Refining a nanobody against the quinol monooxygenase YgiN

A tyrosine, able both to stack and to hydrogen-bond, sits at one end of a helical patch on the quinol monooxygenase YgiN of Breoghania corrubedonensis. Around it, small nonpolar side chains and a phenylalanine mingle with glutamates. The binder is a nanobody, numbered sequentially along its chain. All structures and binding outcomes here come from computation, not measurement.

Target sequence: MQTEGVVKELFSIVEVDLKPQYREVYLEAARAMIDAHRADPGLIAQAIHVSPTDPGHCIITIAWRDAHALKAHCDSQSLKTFLKETAPFVARPSIMRTYSIEKEQTLL

Starting nanobody: DVQLQESGGGLVQAGGSLRLSCAASGSVPFGFLSGWWRQAPGKEREFVARISWDGSTRLADSVKGRFTISIDSAENTLALQMNRLKPEDTAVYYCFAATDDLYWGQGTQVTVSS

Folding the sequences together gives this model.
């Protein structure tokens, strides 16, 4: 019986390529948006990750209970505001890839 | 060609107030996204406050309720009102403006004595 590690269902990776001088300002804005959504229904987890070797590259990972939660986020005014505020900071439009999670295993 | 210059820093006792101002020497870049960061000795630079084109603001948790950010339309300057200052607020304060490029000021020292 599988009770741990069942991810309910969508996982998104957002790849962000920054103009390097905007890195700190972008990270502040991204963290603020993450904090603002922390209690959203159906948002399981969200984090931003920086590259140790490429200061212009970071990724945002997001886990969703279902497609409704993803759509609500994508349609939110807070995301629209974030994208407008940060558009000058990116070298190119960010790319979100979303995957359905069929099975999760914890391996040690 | 745009230069930002902070003013209003100085030495103040704990519990006191200061008002920082940031002025531009060329085209004024405060119409989109502007704000303040600070850096204490031996620490990483940290976010203080920002104000967006629609007037909305965000402040760091450590300064909420004590600091206020604004744009003075008549003077075309960015301001940071700092009340109930604490020794932990001691830092060099930098203004920034982000448009199609990112501009930083040279910094102004704020020292809060206990």
């Amino acid at each position: 019986m599988q009770t741990e590690g069942v991810v309910k269902e969508l996982f998104s990776i957002v790849e962000v390529d920054l103009k390097p001088q905007y890195r700190e300002v972008y990270l502040e804005a991204a963290r603020a948006m993450i904090d603002a959504h922390r209690a959203d229904p159906g948002l399981i987890a969200q984090a931003i990750h920086v590259s140790p070797t490429d200061p212009g590259h970071c990724i945002i990972t997001i886990a969703w209970r279902d497609a409704h939660a993803l759509k609500a986020h994508c349609d939110s005014q807070s995301l629209k505001t974030f994208l407008k505020e940060t558009a000058p900071f990116v070298a190119r439009p960010s790319i979100m890839r979303t995957y359905s999670i069929e099975k999760e295993q914890t391996l040690l | 060609d745009v230069q930002l210059q902070e003013s209003g820093g100085g030495l103040v006792q704990a519990g006191g107030s200061l008002r920082l101002s940031c002025a531009a020497s060329g085209s004024v870049p405060f119409g989109f996204l502007s704000g303040w960061w600070r850096q204490a000795p031996g620490k990483e630079r940290e976010f203080v406050a920002r104000i967006s084109w629609d007037g909305s603001t965000r402040l760091a948790d450590s300064v909420k309720g004590r600091f206020t950010i604004s744009i003075d339309s008549a003077e075309n300057t960015l301001a940071l009102q700092m009340n109930r200052l604490k020794p932990e607020d001691t830092a060099v304060y930098y203004c920034f403006a982000a448009t199609d490029d990112l501009y930083w000021g040279q910094g102004t020292q704020v020292t809060v004595s206990s």

In the starting model, the binder's R45, R50 and R58 pair with the target's E24, E28 and E85, while its CDR3 loop meets the target's Y22 and F89. Each trial makes swaps in the template, the best design so far, and is compared with it.

1. Will F32V, R50A and D101L let the binder engage the target more strongly? Prediction: no, far less strongly. In the template, F32 of CDR1 rests on the target's K84, E85 and P88, R50 of CDR2 forms salt bridges with E28 and E85, and the backbone of D101 in CDR3 hydrogen-bonds to Y22. The variant has no reliable placement. Lost bulk and lost positive charge are both plausible causes.

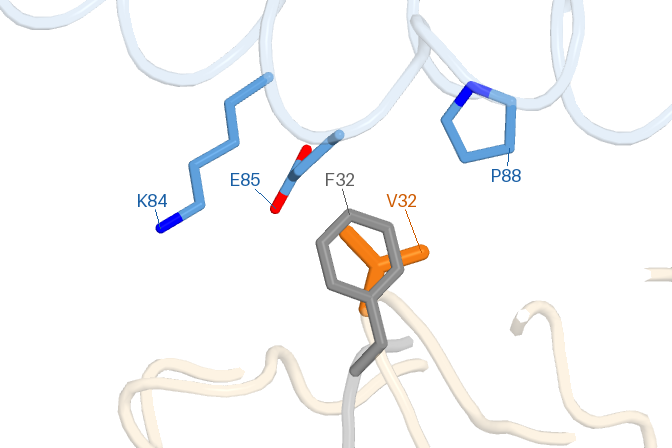
F32V, overlaid on the earlier pose near the target's K84, E85 and P88, with the old side chain gray, the new one orange and target residues blue. Each close-up shows one of several predicted models, with close polar atoms joined by dashes; a bond that most other predictions lack is treated as absent in the text.

2. What consequence do F32Y and W53K have for binding? Prediction: it becomes much weaker. The binder's F32 and its CDR2 residue W53 both lie against the target's K84 and E85. One ring gains a hydroxyl, the other gives way to a flexible, charged chain, and no dependable pose remains. Either swap could be responsible.

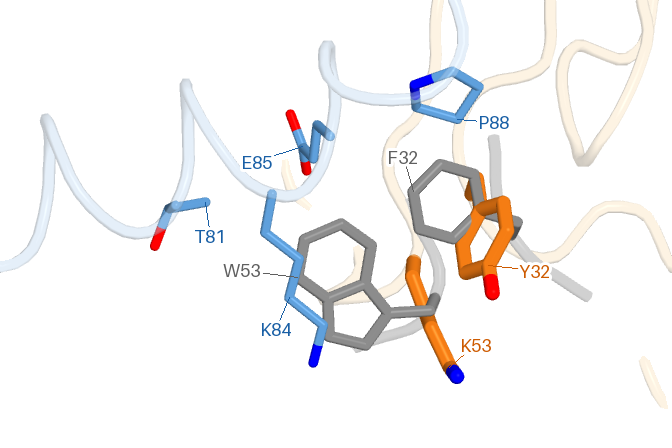
F32Y and W53K with the target's T81, K84, E85 and P88.

3. Does the D54E variant gain or lose affinity? Prediction: it loses affinity. The binder's D54, in CDR2, has no lasting contact with the target, and glutamate keeps its charge while adding a little length. The pose nevertheless becomes uncertain, which the contacts do not explain.

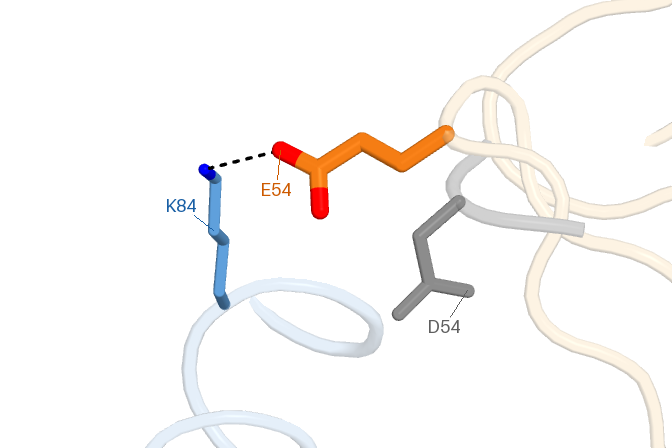
D54E near the target's K84.

4. Is the A98Q variant better, worse or tied? Prediction: far worse. The binder's A98, in CDR3, sets its methyl group against the target's F89. With glutamine, the binder cannot be placed with confidence, perhaps because a longer, polar side chain does not fit this close nonpolar contact.

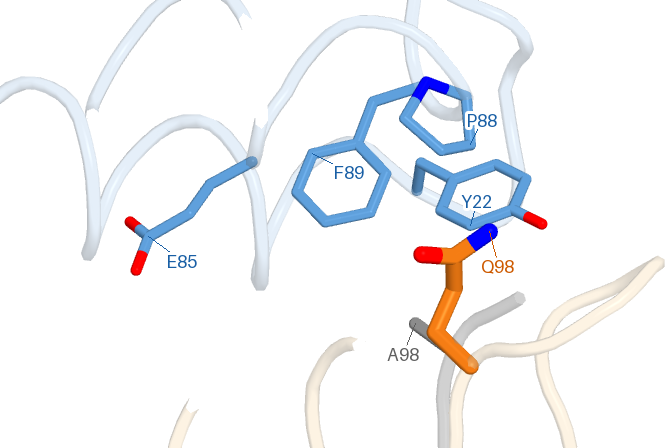
A98Q, overlaid on the earlier pose, with the target's Y22, E85, P88 and F89.

5. How does R58E change affinity? Prediction: it probably lowers it sharply. The binder's R58, in CDR2, forms a salt bridge with the target's E28 and leans on the target's A32. The variant finds no convincing pose. Losing the positive partner for E28 is the likely cause, and putting an acid there may add repulsion.

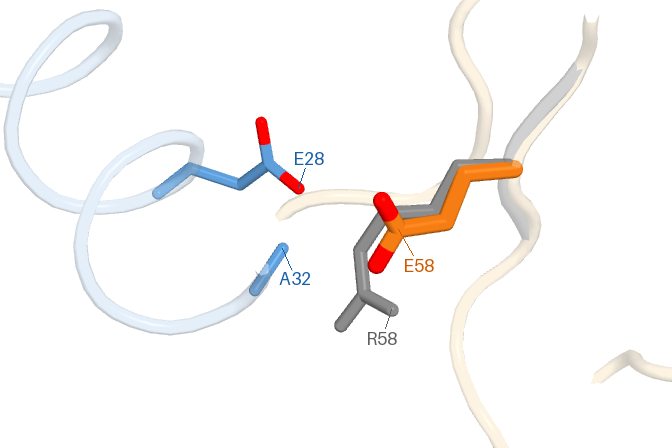
R58E, overlaid on the earlier pose, beside the target's E28 and A32.

6. Could you tell me whether F96G improves affinity? Prediction: yes, affinity improves. The binder's F96, at the base of CDR3, only grazes the target's V25, and glycine makes no lasting contact. The binder shifts, however: its F32 leaves the target's P88 for A29, F82 and T86, its L33 leaves F89, and its W37 leaves E28. Removing the ring may give it room to settle differently. F96G enters the template.

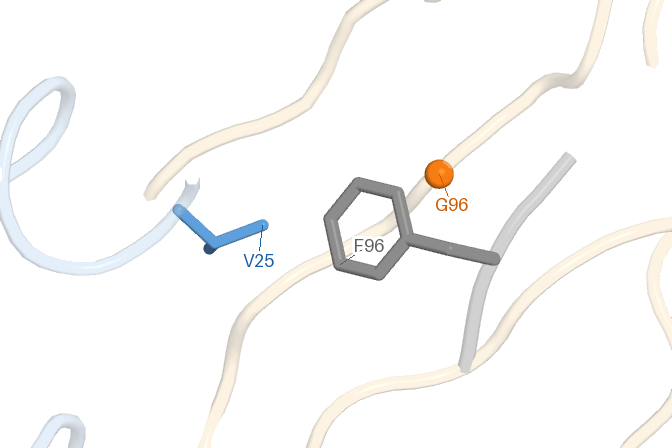
F96G near the target's V25.

7. Will S52E, D54M and L102E let the binder engage the target more strongly? Prediction: no, much less strongly. In CDR2, S52 and D54 merely brush the target's A32 and A36, whereas L102 in CDR3 nestles against its Y22, V25 and F89. The variant lacks a trustworthy pose. A charge in that nonpolar cluster looks costly, though this trial cannot single it out.

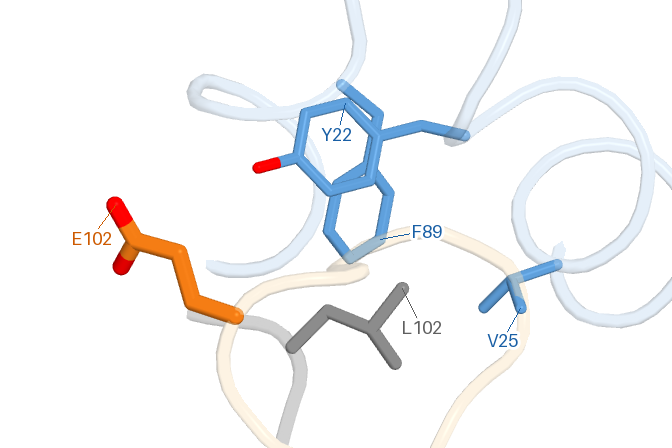
L102E, overlaid on the earlier pose, among the target's Y22, V25 and F89.

8. What consequence do D54E, R58Y and D101S have for binding? Prediction: it becomes far weaker. The binder's D54 and D101 touch the target only lightly. Its R58 pairs with the target's E28 while lying against the like-charged R31. Tyrosine would remove that repulsion along with the salt bridge, and no reliable pose emerges. This agrees with a need for arginine, but the other swaps may contribute.

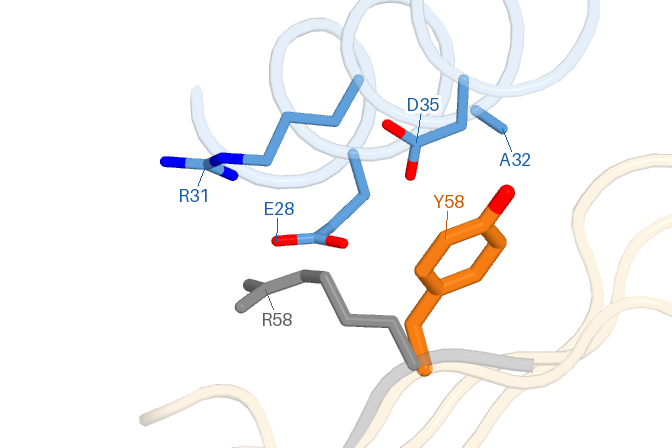
R58Y, overlaid on the earlier pose, with the target's E28, R31, A32 and D35.

9. Does the variant with S52N and T99G gain or lose affinity? Prediction: it loses a great deal. The binder's S52 skims the target's A32, and T99 in CDR3 hydrogen-bonds to the target's E85. Asparagine adds bulk, glycine removes a hydroxyl, and the placement becomes unreliable. This trial does not separate their effects.

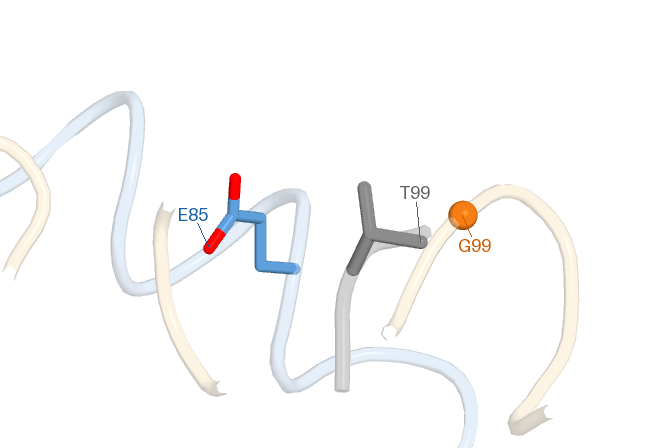
T99G near the target's E85.

10. Is the L33Y variant better, worse or tied? Prediction: roughly tied. The binder's L33, in CDR1, rests on the target's E28 and A29. Tyrosine reaches V25, E85 and F89 and hydrogen-bonds to E28 and the backbone of V25. As the pose shifts, the binder's R50 gains a salt bridge with E85, and its F32 trades A29, F82 and T86 for P88. Gains and losses seem to cancel, and the template keeps leucine.

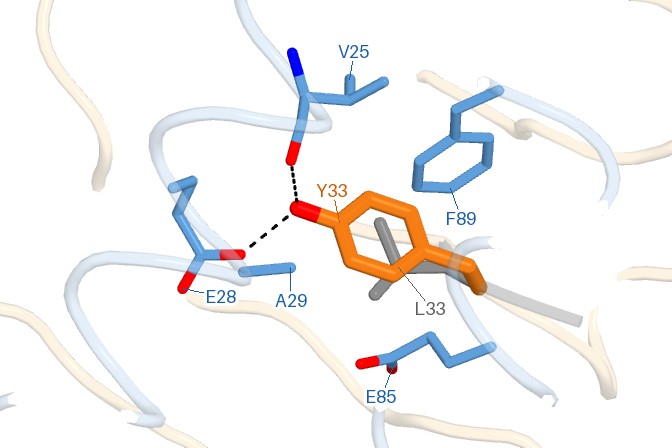
L33Y, with the old binder overlaid on the new pose, among the target's V25, E28, A29, E85 and F89.

11. How does F32H change affinity? Prediction: it probably lowers it greatly. In this template, the binder's F32 is tucked among the target's A29, T81, F82, E85 and T86. Histidine leaves no dependable pose. Its smaller, more polar ring may be a poor match for the partly nonpolar niche this position occupies in the current pose.

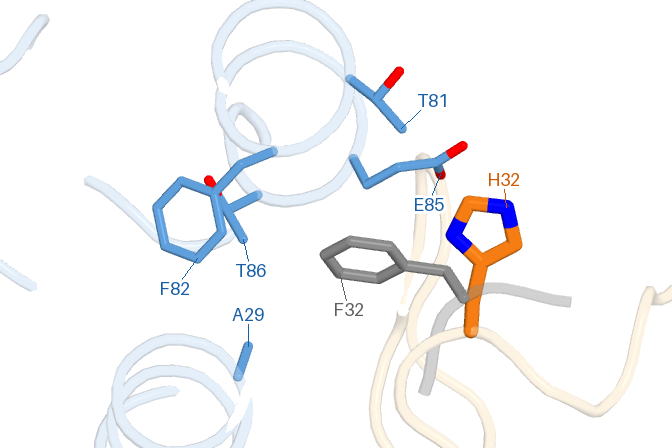
F32H, overlaid on the earlier pose, with the target's A29, T81, F82, E85 and T86.

12. Could you tell me whether F32L, R58Y and T99N improve affinity? Prediction: no, affinity drops steeply. The binder gives up the ring lying against the target's F82, the charge paired with E28 and the threonine bonded to E85. The variant cannot be placed reliably, and any of these changes might account for that.

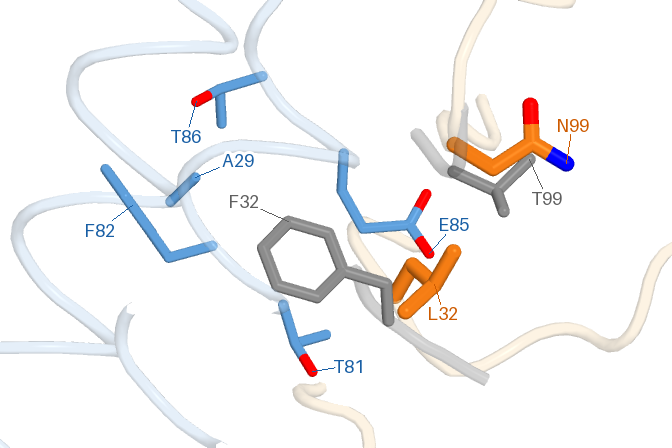
F32L and T99N, overlaid on the earlier pose, with the target's A29, T81, F82, E85 and T86.

13. Will S52N let the binder engage the target more strongly? Prediction: no, far less strongly. The binder's S52 hardly reaches the target's A32, yet asparagine leaves the pose in doubt. So slight a contact does not explain the loss. It does show that S52N could have produced the result of trial 9 without T99G.

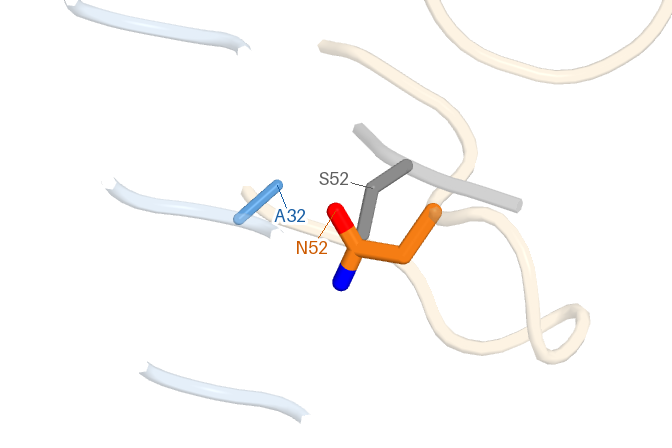
S52N near the target's A32.

14. What consequence do F32L, A98R and T99I have for binding? Prediction: it becomes much weaker. The binder's F32 loses its ring beside the target's F82, a long charged chain replaces A98 against F89, and isoleucine cannot reproduce T99's bond to E85. No convincing pose results. Crowding at position 98 would fit trial 4, though it is not isolated here.

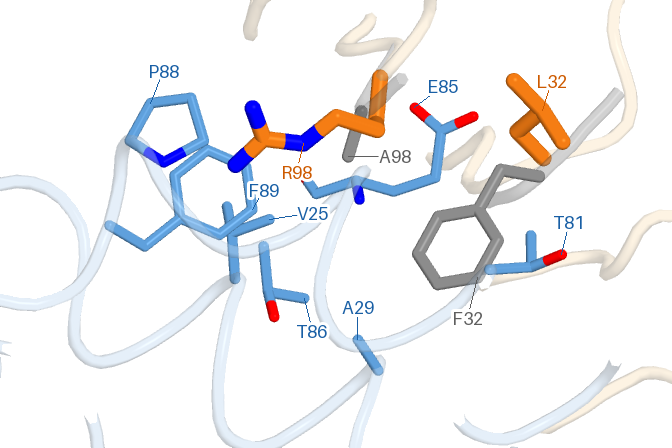
F32L and A98R, overlaid on the earlier pose, with target residues including A29, E85 and F89.

15. Does the variant with L33S, W53L and D100V gain or lose affinity? Prediction: it loses heavily. The binder's L33 covers the target's E28 and A29, its W53 covers the target's A32 and M33, and the backbone of D100 in CDR3 hydrogen-bonds to E85. The variant has no settled placement. Smaller side chains may cover too little surface, or valine may alter the loop.

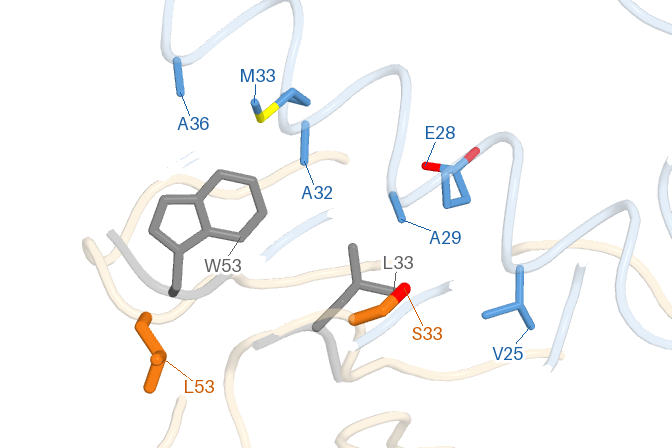
L33S and W53L, overlaid on the earlier pose, with target residues including E28, A29, A32 and M33.

16. Is the variant with L33Y and T99G better, worse or tied? Prediction: better. The binder's Y33 makes the same contacts as in trial 10, with a similar shift in pose. Position 99 exchanges threonine's bond to the target's E85 for a bond from glycine's backbone to Y22. Since L33Y alone ties, T99G appears to supply the gain alongside it, perhaps by letting CDR3 bend toward Y22. Both swaps join the template.

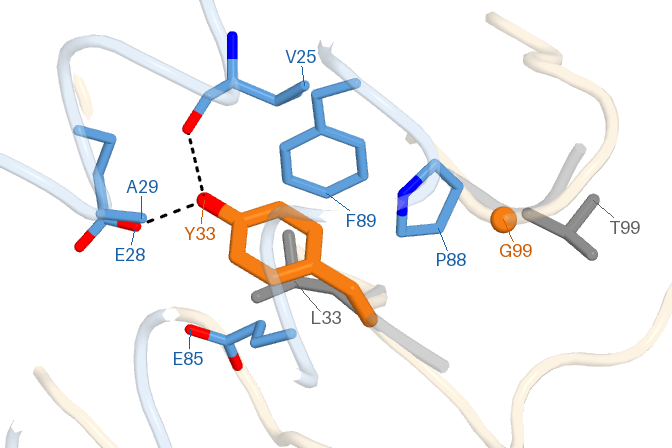
L33Y and T99G, with the old binder overlaid on the new pose, and target residues including V25, E28, E85 and F89.

17. How do F32H, S52N and D54E change affinity? Prediction: they probably raise it. The binder's H32 keeps phenylalanine's packing on the target's E85 and P88 and adds hydrogen bonds to the backbone of K84 and E85. Its N52 loses serine's bond to E85, and its E54 has no lasting contact. Elsewhere, the binder's W53 and R58 gain contacts with E85, R50 lets go of E28, and Y33 loses its bond to V25. Each swap fares poorly alone in an earlier template, so the changed pose or the combination may matter, and none can take the credit. All are carried forward.

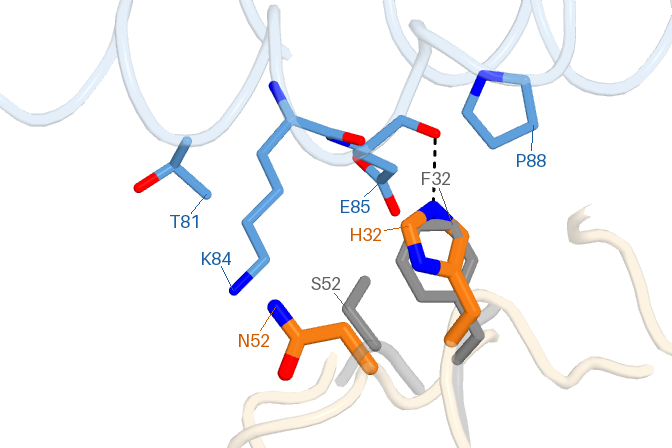
F32H and S52N with the target's T81, K84, E85 and P88.

18. Could you tell me whether Y33G and G99M improve affinity? Prediction: no, affinity drops sharply. The binder's Y33 spans the target's V25, E28, E85 and F89 and hydrogen-bonds to E28, while the backbone of G99 bonds to Y22. The variant has no reliable pose. Removing the ring may leave a hollow, and methionine may restrict the loop, but their effects cannot be separated.

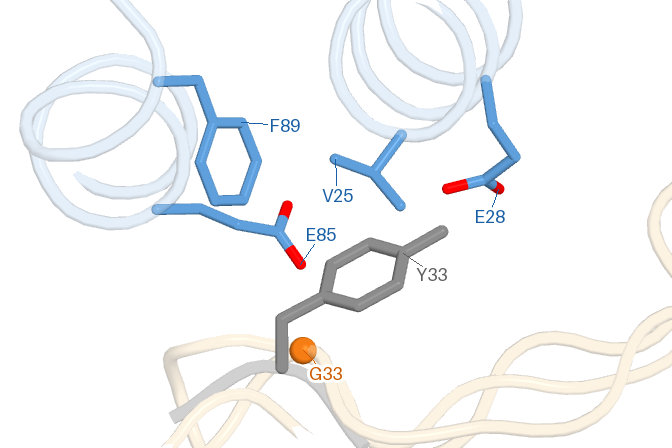
Y33G, overlaid on the earlier pose, among the target's V25, E28, E85 and F89.

The best design overall comes from trial 17 and carries F32H, L33Y, S52N, D54E, F96G and T99G. It is predicted to bind far better than the start, with a confidently modelled interface.

Final nanobody: DVQLQESGGGLVQAGGSLRLSCAASGSVPFGHYSGWWRQAPGKEREFVARINWEGSTRLADSVKGRFTISIDSAENTLALQMNRLKPEDTAVYYCGAAGDDLYWGQGTQVTVSS

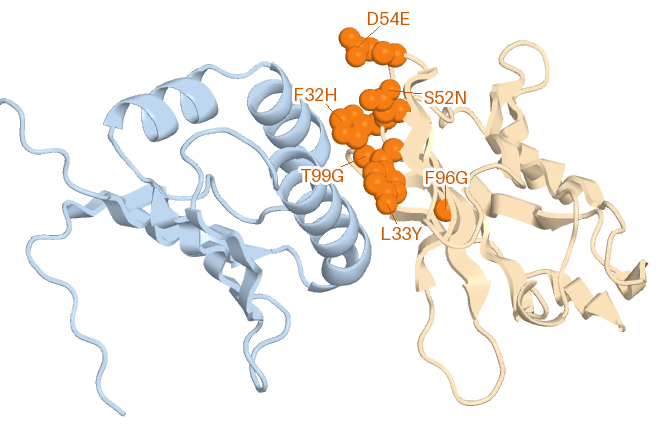
The whole final complex, with the target pale blue, the binder pale orange and side chains that differ from the start as orange spheres.

What does this target want from a binder? The predictions favor positive charge facing its glutamates: the binder's R45 at E24, R50 at E85, and R58 at E28 and E85. They favor rings along the helices, with the binder's Y33 spanning V25, E28, E85 and F89, H32 at the backbone of K84 and E85, and W53 over T81, K84 and E85. The framework's W37, F47 and W104, never varied, cover the target's E24, V25 and E28.

In CDR3, the predictions favor glycine at 96, a small alanine at 98 against the target's F89, and glycine at 99 together with Y33. The loop's backbone from 99 to 102 then hydrogen-bonds to the target's Y22, with the binder's L102 resting on Q21 and Y22.

They argue against reversing the charge at binder position 58 or placing a long polar side chain at 98. Shrinking 33 or 53 and charging 102 also look unfavorable, though these are tried only alongside other swaps. Preferences at 32, 52 and 54 depend on context, so a swap rejected in one template can be worth trying again once the pose has moved.